The binder covered a patch of the target made of a strand, the loop that follows it, and a nearby stretch of helix with a loop at its end. This surface mixed aromatic and aliphatic side chains with charged ones and with backbone groups free to form hydrogen bonds. The target was a lipid/polyisoprenoid-binding YceI-like domain-containing protein from Bacteroidota, and the binder was a nanobody of 116 residues. All structures and binding outcomes described here were computed, not measured.

Target sequence: MNKIIIISILLSCSVNSFAQQKEDINLLQADSTWGKEIIQIPFWFAPEINYNGHEDIRFAKGWADINSSGFWTYVFAWDINLKTKPTPNFFEDNLKLYFDGLMKVVNEDTLLTIPKTKASFIEKEQKKEMTTFTGTLEIYDAFTTKKMITLHVTIESVYCKKTKTFIPLLRFSPKDFKHKAWEMLNQVTLRDNICNNNLKDIK

Starting nanobody: QVQLQESGGGLVQAGGSLRLSCAASGNIRSFLGMGWYRQAPGKEREFVAGISKRGINYADSVKGRFTISRDNAKNTVYLQMNSLKPEDTAVYYCAAAKKGRLSLYWGQGTQVTVSS

The predicted pose of the binder on its target:
């Protein structure tokens, strides 16, 4: 009986160690009901976005269902060793590349010329290590509607003093900012210890 | 589920050539794209080349030296690597994007070592 308990404790410690390593690659914290993907950067669909790192995404249930309250409702953050403070133009240029590339590869209609993404952002405020932005995207939705849609966007860019890098978090919804969808979106945040990633310093 | 198997890695002198192959299990018609990434010791994994409905793309560091191609009948993607440099030394990973998700499926990797 005591030997079985000891073995169970050791297995528990091993599992906790693996869970800690996976949590360090995660950039976001969110309720378990959100869908999740980690995407390597450079993006295969948009290699012109010339950064290295990864994107951590959370998708609302029903994100691809036009009748869902979670339609096109999602959040992502970039860990891309970004040394320069991002500007509205940084987001406009990279999100145009992102969505143009993505929709071109998703689109099944070989006769369609994908309409170009339009992006417009403004910087709202800066408080200590965080700068916020708002804006809009007009994208061709090759996943569901096969039409241009408008997404409202908020951005929080956090500066990490230890690494001297910026980590942007972007939230998206076709619903305007007064809609309850933004209460759900605002619950998805950067993890509390995002700037204290000591595992990146391990060989 | 998608399985990717790389082959063709090895040791080669600078200036030499290697041809990598990536065979995929499953129906290639469900793939949005396939490509190659590489990871050198102590560095982050980086994009090398990709082929999709959008066409063919290369990282700037390999443009003109590497050529990606696809054989749809064999569900296989190739990377012809010419004029190899020591800086090309890395583990090369095949990757595939499948309809319905944005994250990639990865192969186990194949080592390429370019000696000076």
């Amino acid at each position: 009986m005591n030997k079985i308990i000891i073995i169970s404790i050791l297995l528990s410690c091993s599992v906790n160690s693996f869970a800690q390593q996976k949590e360090d690659i995660n950039l976001l914290q969110a309720d378990s009901t959100w869908g999740k993907e980690i995407i390597q950067i450079p993006f295969w669909f948009a290699p012109e976005i010339n950064y290295n790192g990864h994107e951590d995404i959370r998708f609302a249930k029903g994100w691809a269902d036009i009748n869902s309250s979670g339609f096109w409702t999602y959040v992502f953050a970039w860990d891309i060793n970004l040394k320069t403070k991002p500007t509205p133009n940084f987001f406009e240029d990279n999100l145009k590349l992102y969505f143009d590339g993505l929709m071109k590869v998703v689109n099944e209609d070989t006769l369609l010329t994908i309409p170009k993404t339009k992006a417009s952002f403004i910087e709202k405020e800066q408080k200590k290590e965080m700068t916020t932005f708002t804006g809009t995207l007009e994208i061709y939705d090759a996943f569901t509607t096969k039409k241009m849609i408008t997404l409202h966007v908020t951005i929080e860019s956090v500066y990490c003093k230890k690494t001297k890098t910026f980590i942007p978090l972007l939230r998206f919804s076709p619903k305007d900012f007064k809609h309850k969808a933004w209460e759900m979106l605002n619950q998805v945040t950067l993890r509390d210890n995002i700037c204290n990633n000591n595992l990146k310093d391990i060989k | 589920q998608v399985q990717l198997q790389e082959s063709g890695g090895g040791l080669v002198q600078a200036g030499g050539s290697l041809r990598l192959s990536c065979a995929a299990s499953g129906n290639i018609r469900s793939f949005l794209g396939m490509g190659w990434y590489r990871q050198a010791p102590g560095k982050e994994r980086e994009f090398v080349a990709g082929i999709s409905k959008r066409g063919i793309n290369y990282a700037d560091s390999v443009k003109g030296r590497f050529t990606i191609s696809r054989d749809n009948a064999k569900n296989t993607v190739y990377l012809q690597m010419n004029s190899l440099k020591p800086e090309d030394t890395a583990v090369y990973y095949c990757a595939a994007a499948k309809k319905g998700r944005l994250s990639l499926y990865w192969g186990q990797g194949t080592q390429v070592t370019v000696s000076s």

Residues are numbered sequentially along each chain, not by an antibody scheme. Mutations always refer to the binder, and each candidate was built from the best design so far and compared with it.

The first candidate carried L104P, in CDR3, where the leucine lay against the target's W44. Predicted binding was much weaker, and the nanobody could not be placed reliably on the target. Proline restricts the backbone and lacks an amide hydrogen, so it may have distorted CDR3 as well as removing a good nonpolar partner for the tryptophan.

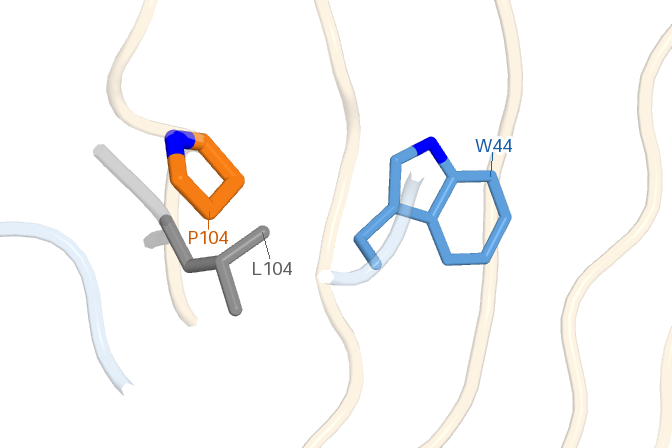
L104P beside target W44, with the old side chain in gray, the new one in orange and target residues in blue. In every panel, a dashed line is a polar contact in that particular model; only those that persist from model to model count as bonds in the text.

Next came K53H in CDR2, replacing a lysine that only grazed target V105, N107 and E108. The modelled interaction got weaker. The histidine rested on V105 and hydrogen-bonded to the backbone of V105 and N107, while binder R101 picked up target E37. Elsewhere, binder E44, F47 and R54 lost contacts with target G53, P42 and G101, respectively. This exchange did not clearly explain the result, though giving up a positive charge near E108 may have mattered.

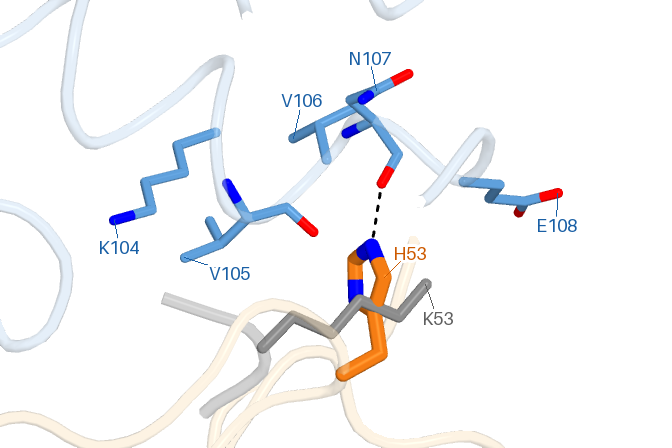
K53H with target residues K104 through E108.

L104I swapped the leucine on target W44 for its isomer. Predicted binding became far weaker, with no dependable pose. Isoleucine is about as hydrophobic as leucine but branches closer to the backbone, which suggested that this site was sensitive to shape.

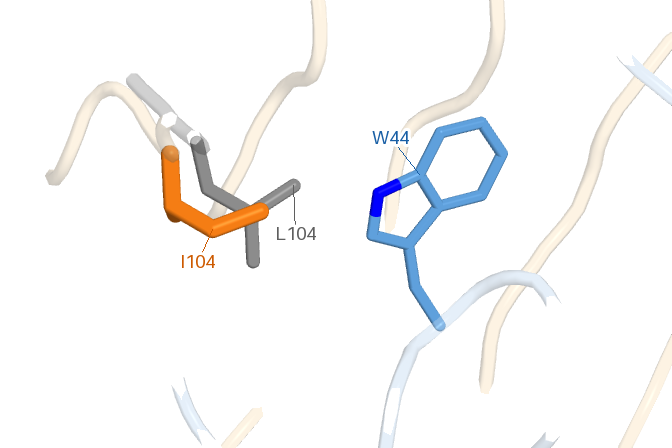
L104I next to target W44.

With L104Y, an aromatic ring took the place of the same leucine against target W44. The modelled interaction got much weaker, and no convincing complex emerged. Tyrosine can stack with tryptophan, but here it was probably too bulky for the space that leucine filled.

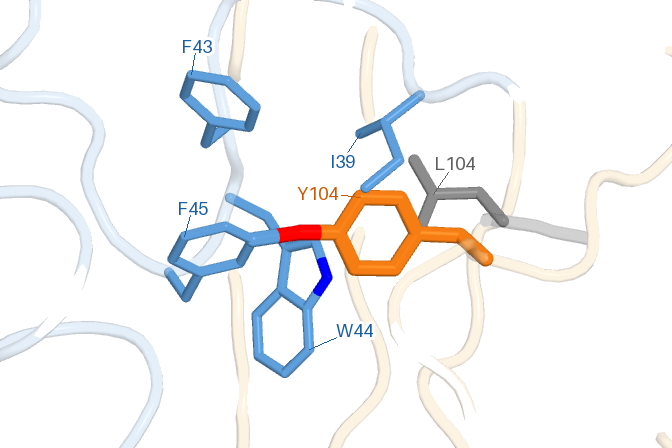
L104Y with target I39, F43, W44 and F45.

The next candidate combined G33L in CDR1 with R101Y and L102H in CDR3. Binder G33 had been just within reach of target W44, and R101 of target E37. Binder L102 had lain against the target's I39 and L102, with a backbone hydrogen bond to E37. Predicted binding was far weaker, and the pose was uncertain. Crowding near W44, the loss of a charge near E37 and a polar ring in a nonpolar spot were all plausible causes, but they could not be separated.

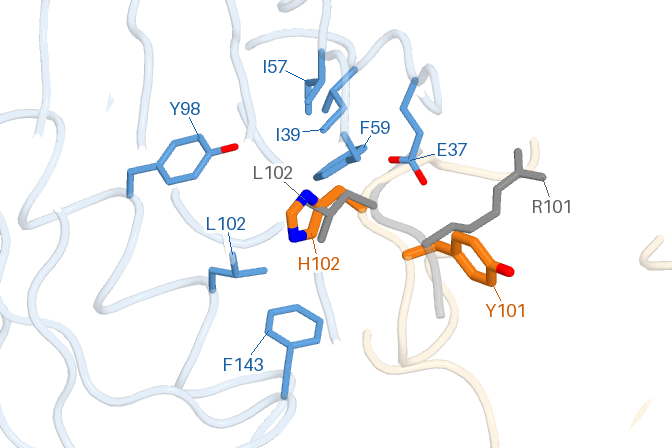
L102H and R101Y, laid onto the earlier design's pose, with target residues including E37, I39 and L102.

S52G removed a small CDR2 side chain that brushed target W44 and V105. This made the modelled interaction weaker. The glycine kept no consistent contact, and the nanobody shifted. Binder E44 reached target N52, but binder R54 lost its hydrogen bond to the backbone of target F45, its salt bridge with E48 and its contact with G101. Even a small side chain at position 52 probably helped to steady the loop.

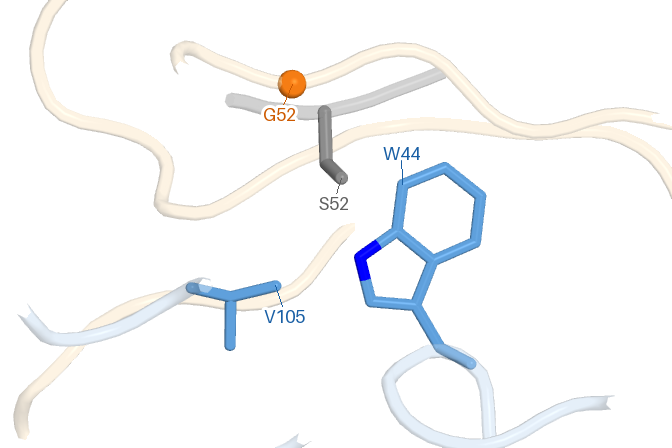
S52G near target W44 and V105.

G33A, K99D and L104G were then made together. Binder G33 had skimmed target W44, K99 in CDR3 had formed a salt bridge with target E108, and L104 had pressed on W44. Much weaker predicted binding followed, without a reliable placement. An aspartate could have repelled E108, and glycine left no side chain at 104 to cover the tryptophan, but no single mutation could be blamed.

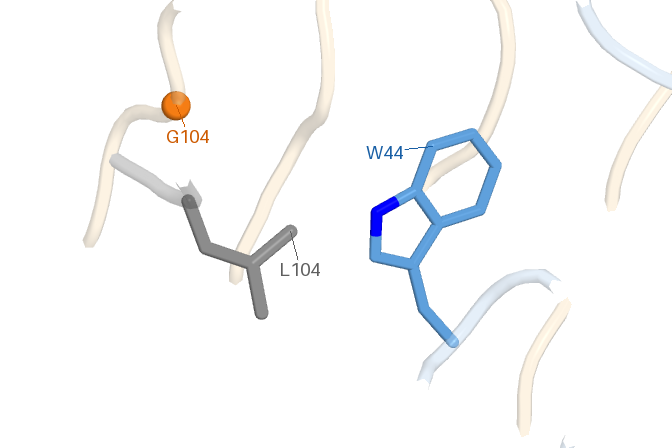
L104G, laid onto the earlier design's pose, beside target W44.

Another candidate changed three consecutive CDR3 residues through L102I, S103D and L104H. The two leucines had supplied nonpolar contacts, the first to target I39 and L102 and the second to W44. Binder S103 had lain against target E37, and both it and binder L102 had made backbone hydrogen bonds to that glutamate. The modelled interaction got far weaker, and no trustworthy pose was found. An acid beside E37 or a poorer fit at either leucine could have accounted for this.

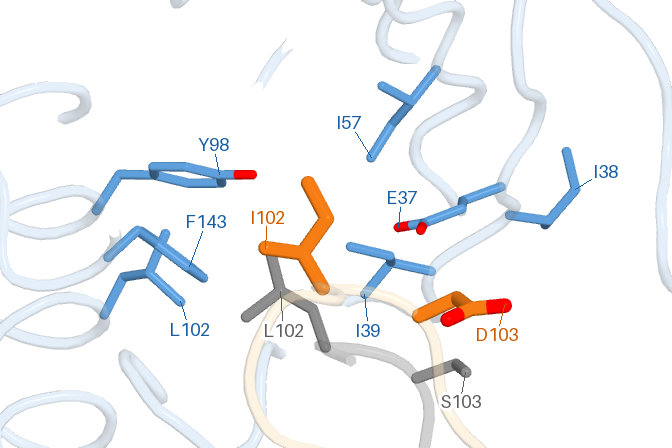
L102I and S103D with target residues including E37, I38, I39 and L102.

L32Y, R54K and L104F touched all three CDRs. Binder L32 had contacted target W44 and V106, and L104 had also met W44. Binder R54 had bonded to the backbone of target F45, paired with E48 and lain along G101, V105 and the similarly charged K104. Predicted binding was much weaker, with no well-defined complex. Two larger rings may have crowded W44, and lysine offers fewer hydrogen bonds than arginine, although the individual effects remained unknown.

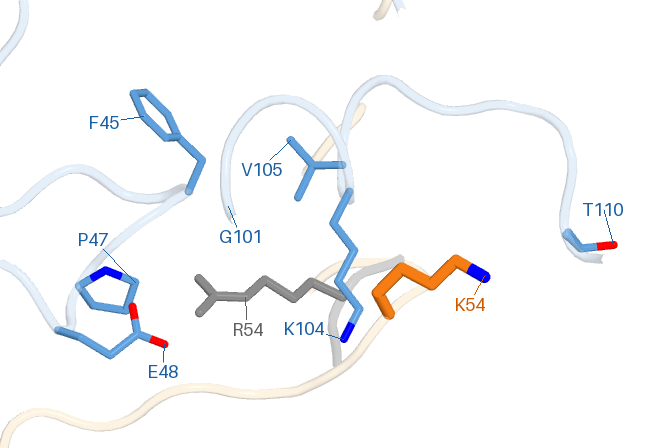
R54K, laid onto the earlier design's pose, with target residues including F45, E48, K104 and V105.

The following candidate had K53L, L102F and S103N. Binder K53 had made glancing contact with target V105, N107 and E108. Binder L102 had sat against target I39 and L102, and along with S103 had bonded through its backbone to E37. The modelled interaction became much weaker, and the nanobody's position was unresolved. Larger side chains may have disturbed the fit of CDR3 along the target strand, or the missing charge at 53 may have contributed.

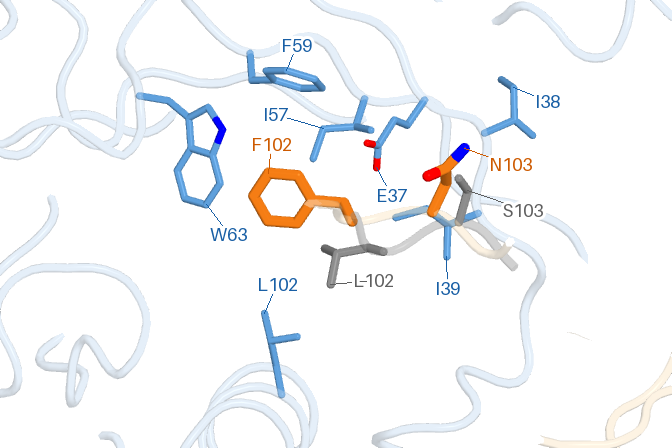
L102F and S103N with target residues including E37, I39, F59 and L102.

S103K, on its own, put a long basic side chain where serine had touched target E37 and made a backbone hydrogen bond to it. Predicted binding was weaker. The lysine kept that bond but lost the close packing, and it was binder R101 that formed a salt bridge with E37. The pose moved, and binder E44 lost its bond to target G53, while R54 lost its links to target F45 and E48. A compact residue seemed to fit here better than a complementary charge.

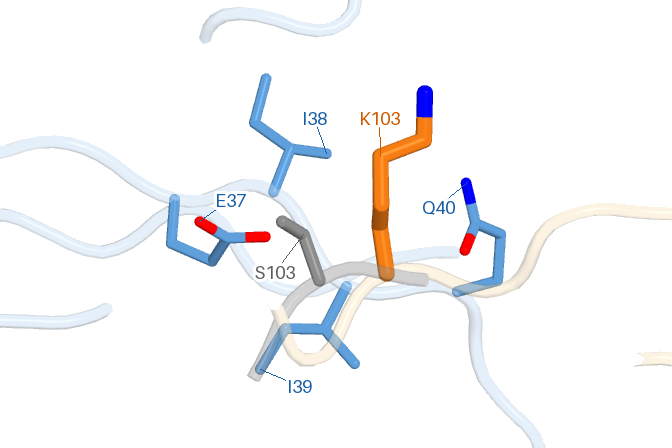
S103K alongside target E37, I38, I39 and Q40.

K53R replaced the lysine that lightly touched target V105, N107 and E108 with arginine. The modelled interaction got much stronger, and this became the best design so far. The arginine lay against V105 and hydrogen-bonded to its backbone. Binder E44 traded its bond to target G53 for contact with N52, and R54 left target G101. Histidine had also bonded to V105, so the advantage probably came from combining that bond with a long reach and a positive charge near E108.

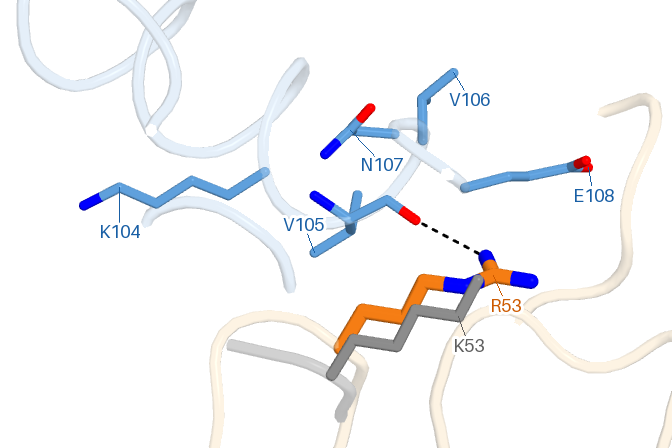
K53R with target residues K104 through E108.

With R53 carried forward, G33N added a polar side chain at the glycine that skimmed target W44. Predicted binding came out weaker. The asparagine did press against the tryptophan, but the binder's framework residue Y37 lost its hydrogen bond to the W44 backbone. The amide was probably too large or too polar for this gap.

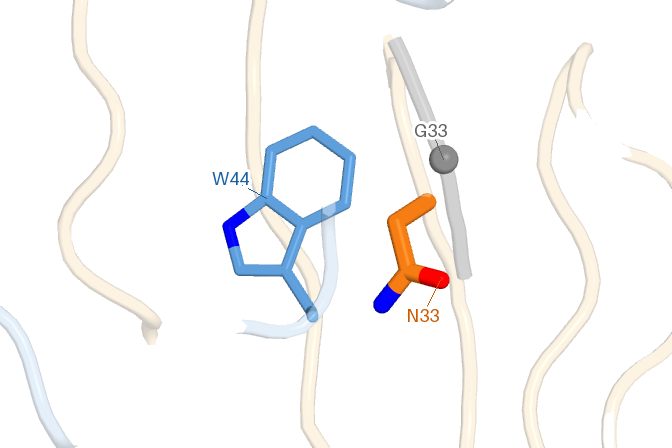
G33N beside target W44.

R54D reversed the charge of the arginine that bonded to the backbone of target F45, paired with E48 and lay along K104 and V105. The modelled interaction got far weaker. The nanobody shifted, and the aspartate retained only the contact with K104. A short acidic side chain could not replace the arginine's bonds and may have been repelled by E48.

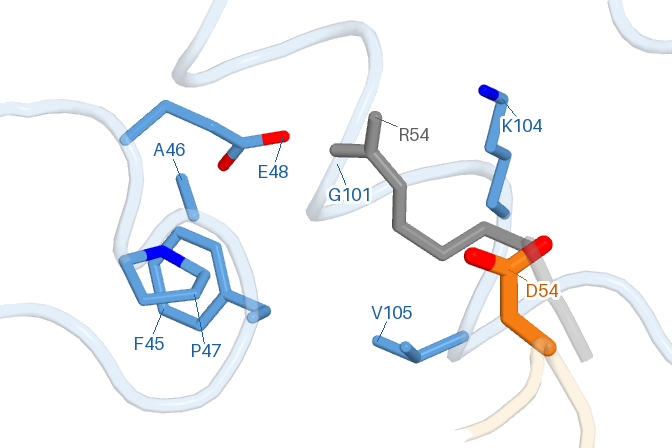
R54D with target residues including F45, E48, K104 and V105.

A97S added a hydroxyl to the CDR3 alanine that sat against target W44. Predicted binding was much weaker. The serine still touched W44, although the pose changed. The contacts alone did not explain so large an effect, but burying a hydroxyl without a hydrogen-bond partner could have been costly.

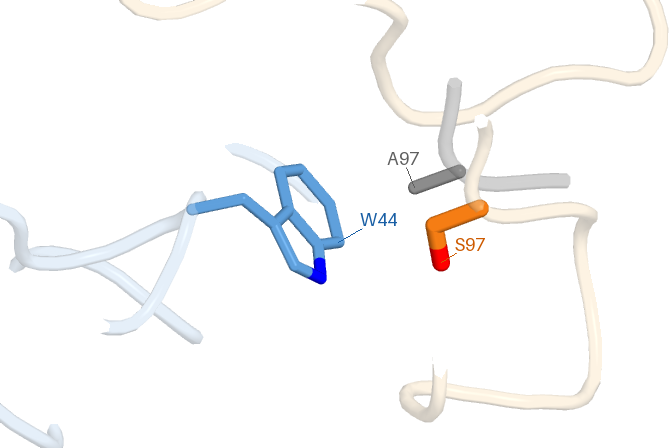
A97S next to target W44.

G33A, S52A and G55V were introduced together. Binder G33 had had only marginal contact with target W44, and S52 with W44 and V105, while G55 in CDR2 had had no regular partner. The modelled interaction got stronger, and this candidate, which retained R53, became the best design so far. Binder A33 now rested on target W44, A52 on V105, and V55 on K104 and V105.

The pose shifted, bringing binder F47 onto target W44 and R101 into a salt bridge with E37. Binder R54 gave up target F45, E48 and K104, so those contacts were not indispensable. Small nonpolar side chains probably filled gaps around W44 and V105, though none of the three could be credited individually.

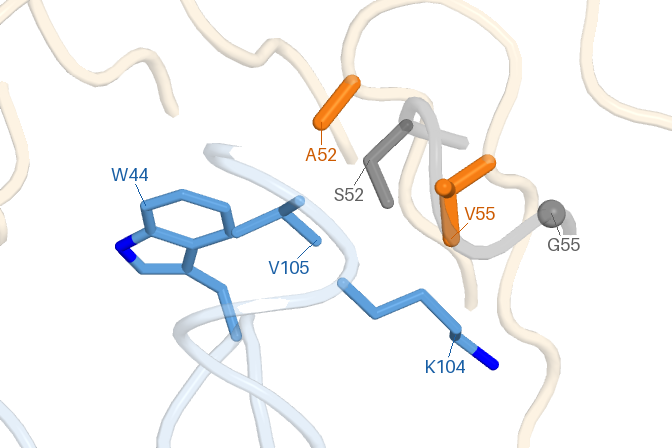
S52A and G55V with target W44, K104 and V105.

R54G, R101F and L104A were made on that design, in which binder R54 touched target T110, R101 formed its salt bridge with E37, and L104 lay on W44. Predicted binding became far weaker. The pose moved, and neither G54 nor A104 held a lasting contact, while F101 touched E37 but could not pair with its charge. Uncovering W44 and losing the salt bridge were likely contributors, but the three effects were not isolated.

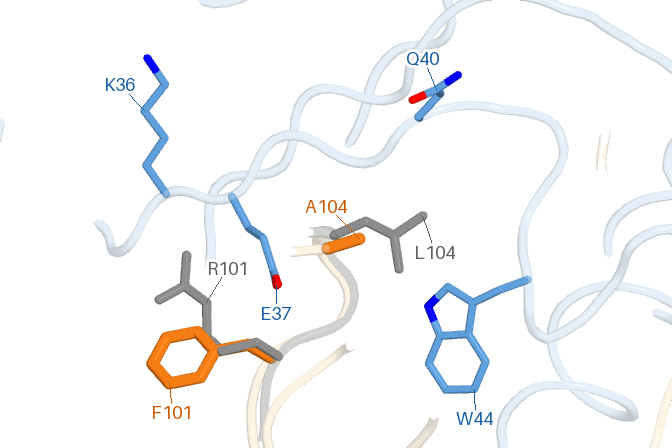
R101F and L104A with target K36, E37, Q40 and W44.

The best design overall carried G33A, S52A, K53R and G55V. Its predicted binding was much stronger than that of the starting nanobody, and its interface was modelled with confidence.

Final nanobody: QVQLQESGGGLVQAGGSLRLSCAASGNIRSFLAMGWYRQAPGKEREFVAGIARRVINYADSVKGRFTISRDNAKNTVYLQMNSLKPEDTAVYYCAAAKKGRLSLYWGQGTQVTVSS

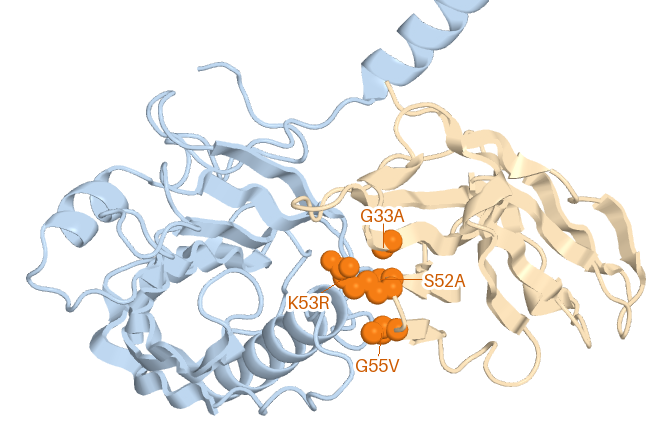
The final complex, with the target in pale blue, the binder in pale orange and side chains that differ from the start as orange spheres.

The predictions favored a close, nonpolar enclosure of target W44, formed by binder L32, A33, F47, A97 and L104, with Y37 bonding to the backbone of target P42 and W44. Along the target strand, they favored leucine at binder position 102 against I39 and a compact serine at 103, both making backbone hydrogen bonds to E37, with binder W106 resting on Q40. At the helix, the preferred design placed small nonpolar A52 and V55 against target V105. Arginines suited the acidic edges, where binder R53 bonded to the V105 backbone and paired with E108, and R101 paired with E37.

The predictions argued against replacing binder L104, even with isoleucine, and against polar side chains at 33 or 97 beside the tryptophan. They also disfavored glycine at 52, histidine at 53, aspartate at 54 and lysine at 103.